Engineer: How does a helical binder grip a mostly nonpolar patch, where large side chains stand beside small ones and charges line the rim? The target is 2-amino-4-hydroxy-6-hydroxymethyldihydropteridine pyrophosphokinase from Alphaproteobacteria, and we start from a 68-residue minibinder.

Target sequence: MILLGLGSSLSFCGAEPQEVLGFAIRAVNAIAPVARVSRFYRSPAWPDASDPPFVNAALSLSSAPPPEDLLSALHGIEAAFGRRRERRNAPRTLDLDLLAYGREVRPNGRGNIVNLPHPGLASRDFVLAPLCDVAPDWVCPATGKTPRQMLAALANITAIPVAA

Starting binder: SNMTIEELEERLEELIRMAEEILSRIEEGIRRGKTDGNEEYQRLWERLVEVYAEYFRLKKELMEKLAQ

Analyst: It has to match both shape and chemistry. The binder's first helix crosses the target's Ala27, Ala30 and Ile31, while its second meets the target's Ala80, Phe12, Phe23 and Phe81. Every structure and outcome here is a computed prediction for that variant, not a measurement.

Engineer: What does E27A do? The binder's Glu27 rests against the target's Ile31.

Analyst: It ranks about level with the starting design, which remains the baseline. Alanine still meets Ile31, and the binder's Lys60 picks up the target's Cys13. The glutamate's charge seems dispensable.

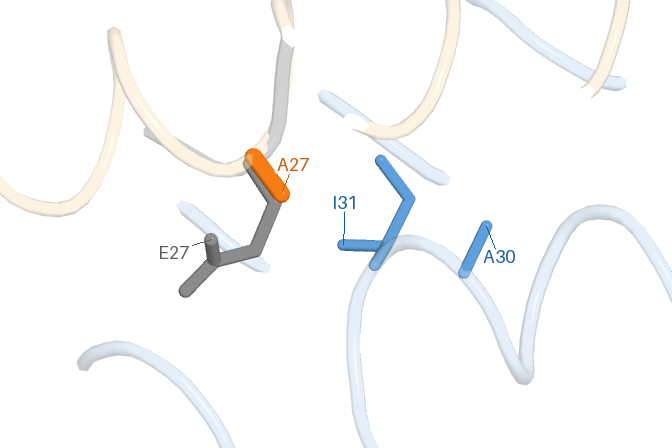
E27A beside the target's Ala30 and Ile31, with the old side chain gray, the new one orange and target residues blue. Throughout, dashed lines are the polar contacts of just the one model drawn; a bond that most other predictions lack is treated as absent in the text.

Engineer: And E27P, replacing that same neighbor of Ile31?

Analyst: It ranks far lower. Proline only grazes the target's Ala30 and Ile31. Since alanine is tolerated, the likely cause is the backbone: proline lacks the amide hydrogen that a helix needs for its hydrogen bonds.

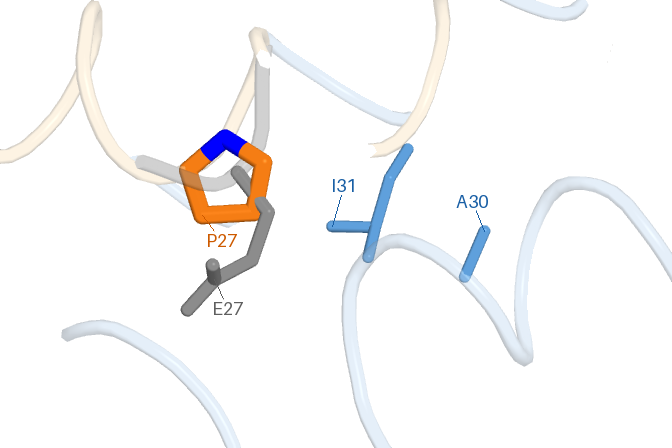
E27P with the target's Ala30 and Ile31.

Engineer: Take Y52W with Y55I. The binder's Tyr52 contacts the target's Phe23, Ala80 and Phe81, while its Tyr55 touches Phe23 and hydrogen-bonds to the target's Glu19.

Analyst: The pair is predicted to destabilize the complex severely, and the binder cannot be placed reliably. Tryptophan may be too bulky, and isoleucine cannot supply that hydrogen bond, but this variant doesn't separate the two effects.

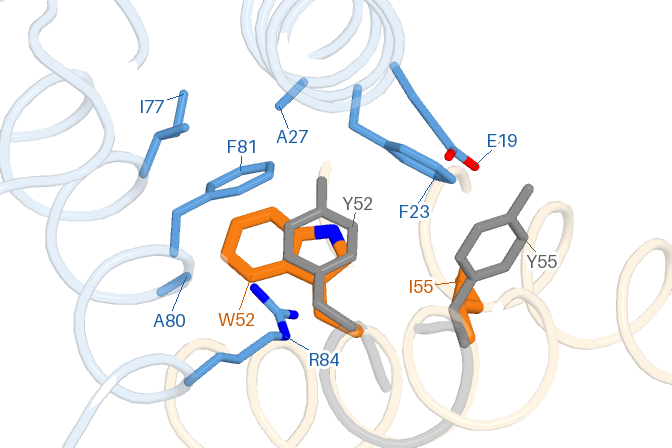
Y52W and Y55I laid onto the earlier design's pose, near the target's Glu19, Phe23, Ala80 and Phe81.

Engineer: What about Y52D alone, at that spot among Phe23, Ala80 and Phe81?

Analyst: It ranks much worse, with no dependable binding arrangement. Burying a carboxylate among nonpolar groups probably costs it water without offering a compensating partner.

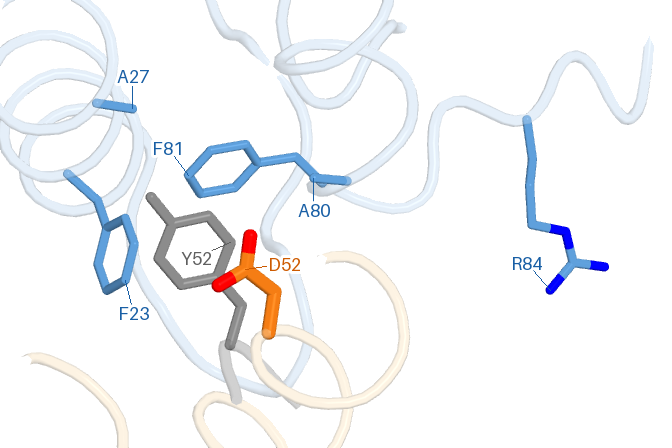
Y52D with the target's Phe23, Ala80 and Phe81.

Engineer: How do V49N and F56L fare together? The binder's Val49 touches the target's Ala80, and its Phe56 lies against the target's Phe12, Ala15, Phe23 and Phe81.

Analyst: They are computed to be strongly unfavorable. Asn49 keeps the Ala80 contact and hydrogen-bonds to the target's backbone at Ala79 and Ala80, but Leu56 merely brushes Ala15. Losing the aromatic contacts is the likelier cause, though neither mutation is isolated.

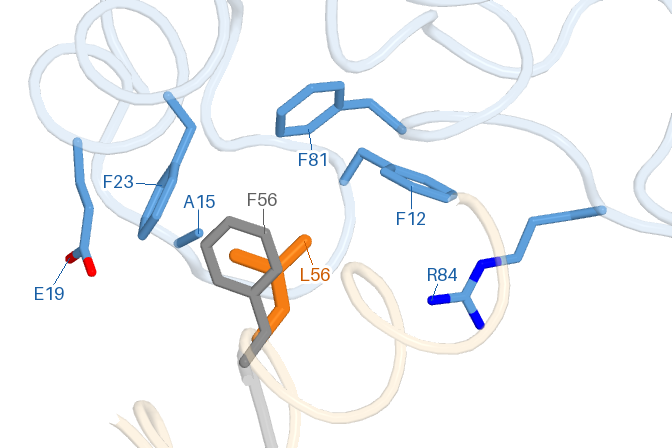
F56L with the target's Phe12, Ala15, Phe23 and Phe81.

Engineer: And I30P? The binder's Ile30 sits against the target's Pro65 and Asp69.

Analyst: This variant ranks far below the baseline, and its position on the target is uncertain. Proline plausibly distorts the first helix while also removing a branched nonpolar contact.

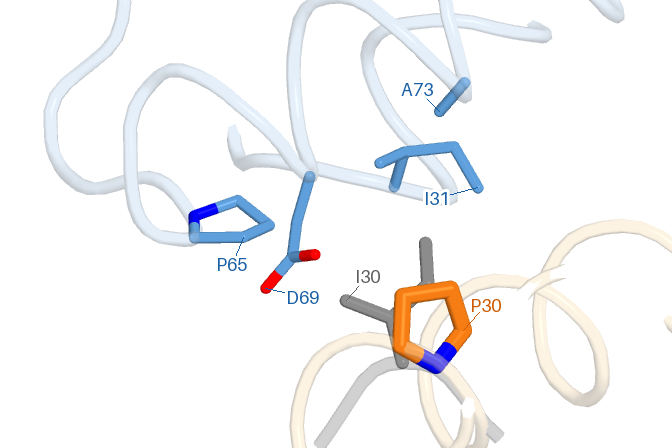
I30P laid onto the earlier design's pose, with the target's Ile31, Pro65, Asp69 and Ala73.

Engineer: Consider E20D with A53V. The binder's Glu20 only skims the target's Arg26, and its Ala53 has no consistent partner.

Analyst: The pair is predicted to boost binding and becomes the baseline. Asp20 forms a salt bridge with Arg26, and Val53 lightly touches the target's Phe12. The shorter acid may position its charge better, and valine adds nonpolar surface, so either or both could be responsible.

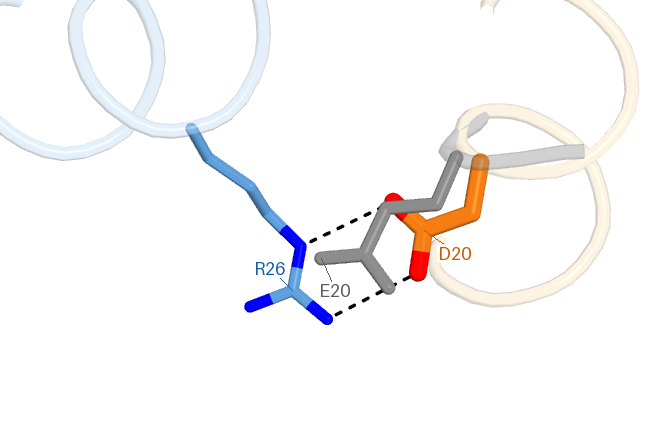
E20D with the target's Arg26.

Engineer: What follows from D20K with Y52F? The binder's Asp20 holds that salt bridge, and its Tyr52 meets the target's Phe23, Ala80 and Phe81.

Analyst: The variant ranks much lower, without a trustworthy placement. Lysine would face Arg26 with a like charge, which could explain the drop. Phenylalanine removes only a hydroxyl, but its share of the effect is unknown.

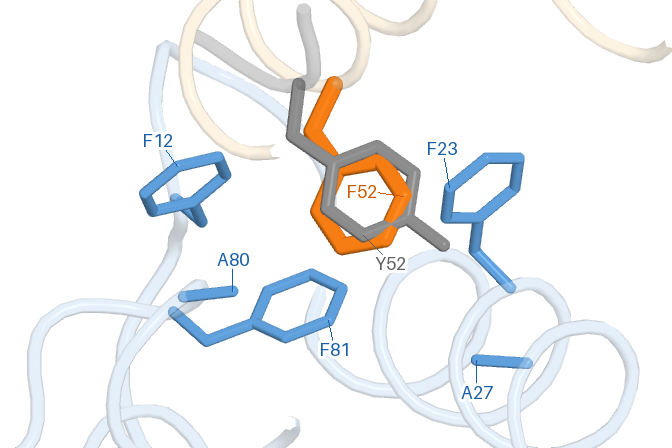
Y52F with the target's Phe12, Phe23, Ala80 and Phe81.

Engineer: How about V49H? The binder's Val49 touches only the target's Ala80.

Analyst: It ranks higher and is carried forward as the baseline. His49 keeps that contact, reaches the target's Phe12 and hydrogen-bonds to the Ala80 backbone. The binder's Tyr52 also gains Phe12, and its Val53 gains the target's Cys13. At the target's Ile31, the binder's Trp45 makes contact and its Ile26 lets go. Histidine probably suits this edge by combining a flat ring with a polar nitrogen. Asparagine made backbone bonds too, but came paired with F56L.

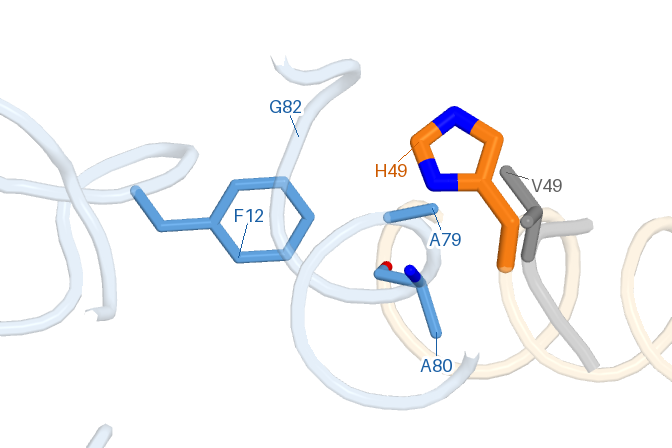
V49H with the target's Phe12, Ala79, Ala80 and Gly82.

Engineer: Now L48F with Y52L. The binder's Leu48 contacts the target's Ala80, and its Tyr52 contacts the target's Phe12, Phe23, Ala80 and Phe81.

Analyst: The ranking hardly moves, so the baseline stays. Leu52 keeps all those partners, and Phe48 adds the target's Phe23 and Ala27, while other contacts come and go. Position 52 apparently can do without a ring, although Phe48 might be compensating.

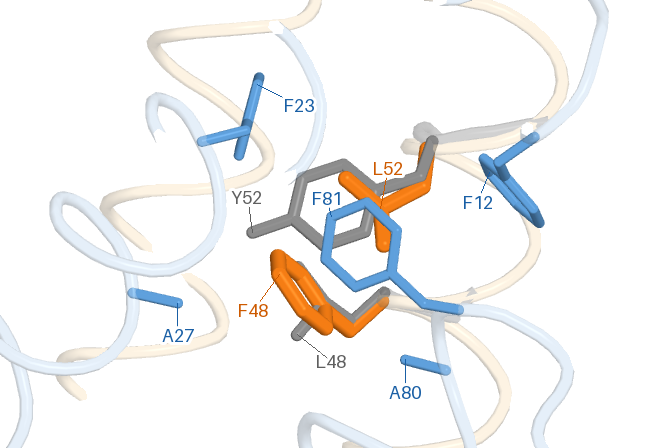
L48F and Y52L with the target's Phe12, Phe23, Ala27, Ala80 and Phe81.

Engineer: What does Y55I do by itself? In this baseline, the binder's Tyr55 touches just the target's Phe23.

Analyst: It is computed to be roughly neutral and isn't kept. Isoleucine retains Phe23, which the binder's Ile16 and Lys59 also now touch. That casts suspicion on tryptophan in the earlier pair, though Tyr55 had a hydrogen bond to lose in that baseline.

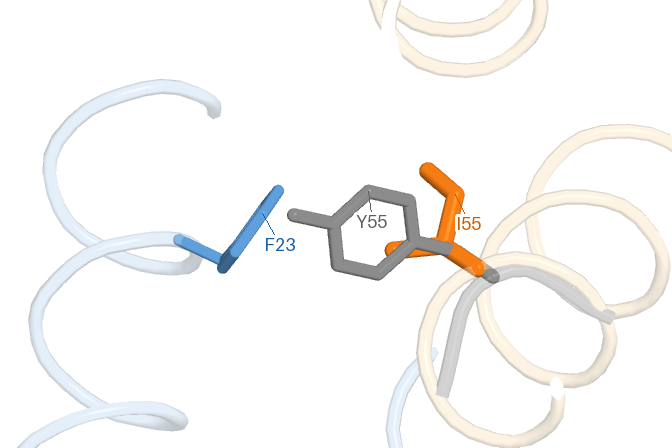
Y55I with the target's Phe23.

Engineer: And E27A on the current baseline, where the binder's Glu27 still meets the target's Ile31?

Analyst: Again it ranks about the same, and glutamate stays. Alanine preserves the contact, suggesting that a short side chain is enough.

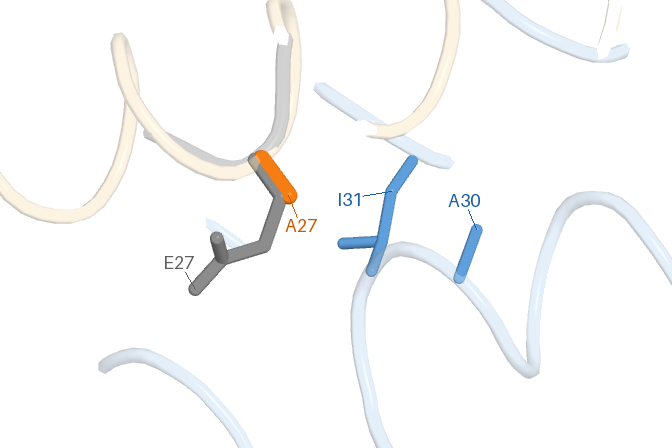
E27A with the target's Ala30 and Ile31.

Engineer: What of E27H with Y52R? The binder's Glu27 touches the target's Ile31, and its Tyr52 sits among the target's Phe12, Phe23, Ala80 and Phe81.

Analyst: Together they are predicted to diminish binding sharply. His27 keeps Ile31, but Arg52 retains only Phe23 and Phe81, and the binder's His49 loses Phe12. A charge in this nonpolar cluster is the likely problem, as with aspartate, though a contribution from His27 can't be excluded.

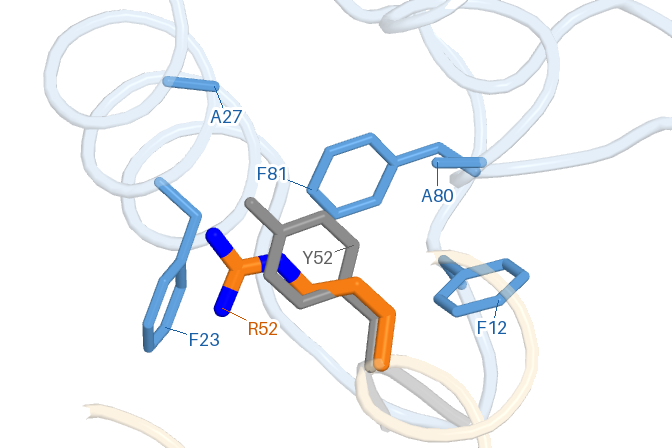
Y52R with the target's Phe12, Phe23, Ala80 and Phe81.

Engineer: Take L23Q with L48M. The binder's Leu23 covers the target's Ala27 and Ala30, and its Leu48 meets the target's Ala80.

Analyst: This ranks far worse. Gln23 keeps both alanines and hydrogen-bonds to the Ala27 backbone, and the binder's Asp36 bonds to the target's Ser72. However, Met48 scarcely reaches Ala80, and the binder's Trp45 loses the target's Ile31. The new bonds may not repay burying a polar amide and loosening the packing, but neither mutation can be singled out.

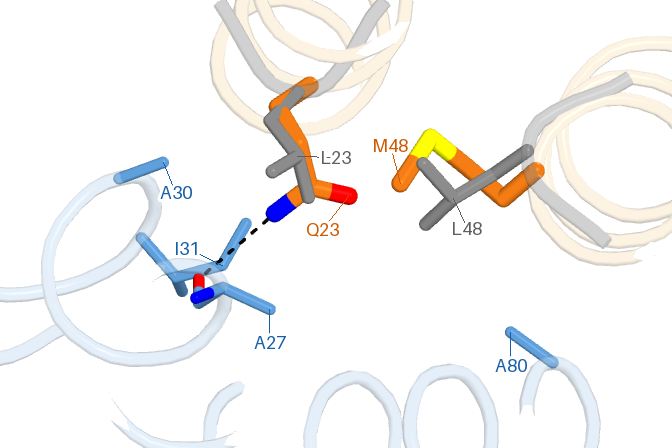
L23Q and L48M with the target's Ala27, Ala30, Ile31 and Ala80.

Engineer: How does Y52V compare, replacing the ring that contacts the target's Phe12, Phe23, Ala80 and Phe81?

Analyst: It ranks on a par with the baseline, which stands. Valine gives up Ala80 but keeps the phenylalanines, and the binder's Ile16 and Ala19 gain Phe23 as some other contacts lapse. A smaller nonpolar side chain seems sufficient in this baseline, even without Phe48.

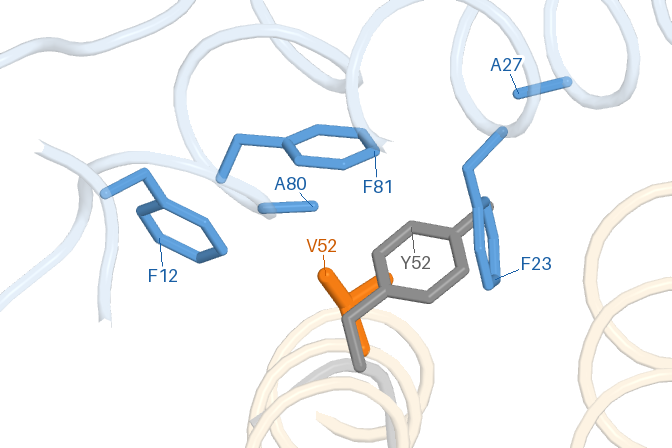
Y52V with the target's Phe12, Phe23, Ala80 and Phe81.

Engineer: And Y55G, at the binder tyrosine lying against the target's Phe23?

Analyst: Predicted binding is essentially unchanged, and the mutation isn't adopted. Glycine makes no lasting contact, and the binder's Tyr52 loses the target's Phe12 and Phe23. Position 55 appears to contribute little here, though the contacts don't explain why those losses are tolerated.

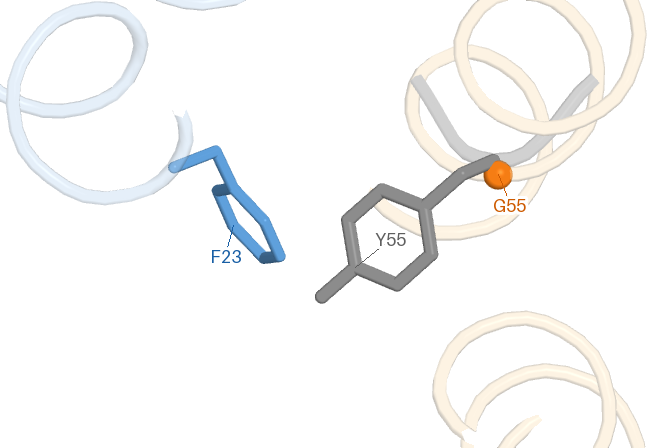
Y55G with the target's Phe23.

Engineer: Which design is best overall?

Analyst: The one carrying E20D, V49H and A53V. It ranks far higher than the start, and its interface is predicted with confidence.

Final binder: SNMTIEELEERLEELIRMADEILSRIEEGIRRGKTDGNEEYQRLWERLHEVYVEYFRLKKELMEKLAQ

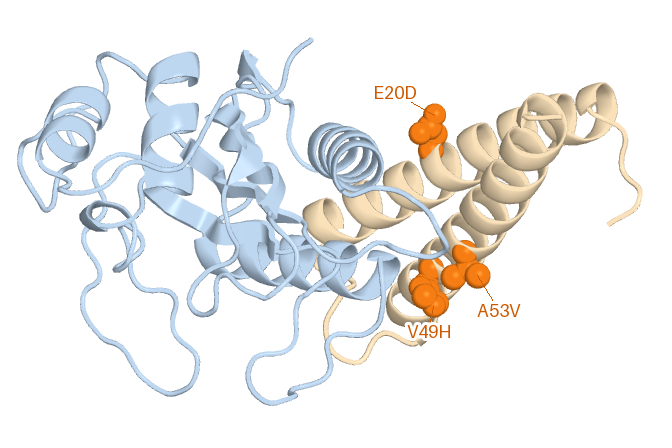
The final complex, with the target pale blue, the binder pale orange and side chains that differ from the start as orange spheres.

Engineer: So what does this target want from a binder?

Analyst: The predictions favor a nonpolar center with well-matched polar groups at its edges. Around the target's Phe12, Phe23 and Phe81, they favor the binder's Phe56 and an uncharged residue at 52, where tyrosine, valine and leucine alongside Phe48 rank alike. Histidine at 49 is preferred to valine, reaching both Phe12 and the target's Ala80 backbone. The binder's Asp20, facing the target's Arg26, and Val53, beside the target's Phe12 and Cys13, are favored as a pair.

The binder's Leu23, Ile30 and Leu48 supply further nonpolar contacts, though their individual worth is unresolved. Its Trp45 and the salt bridge from its Lys59 to the target's Glu19 are retained but untested. Binder positions 27 and 55 tolerate smaller side chains. The predictions argue against proline in the first helix and charge at 52. Less certainly, since the evidence comes from paired mutations, they disfavor tryptophan at 52, leucine at 56, glutamine at 23 and a positive charge facing Arg26.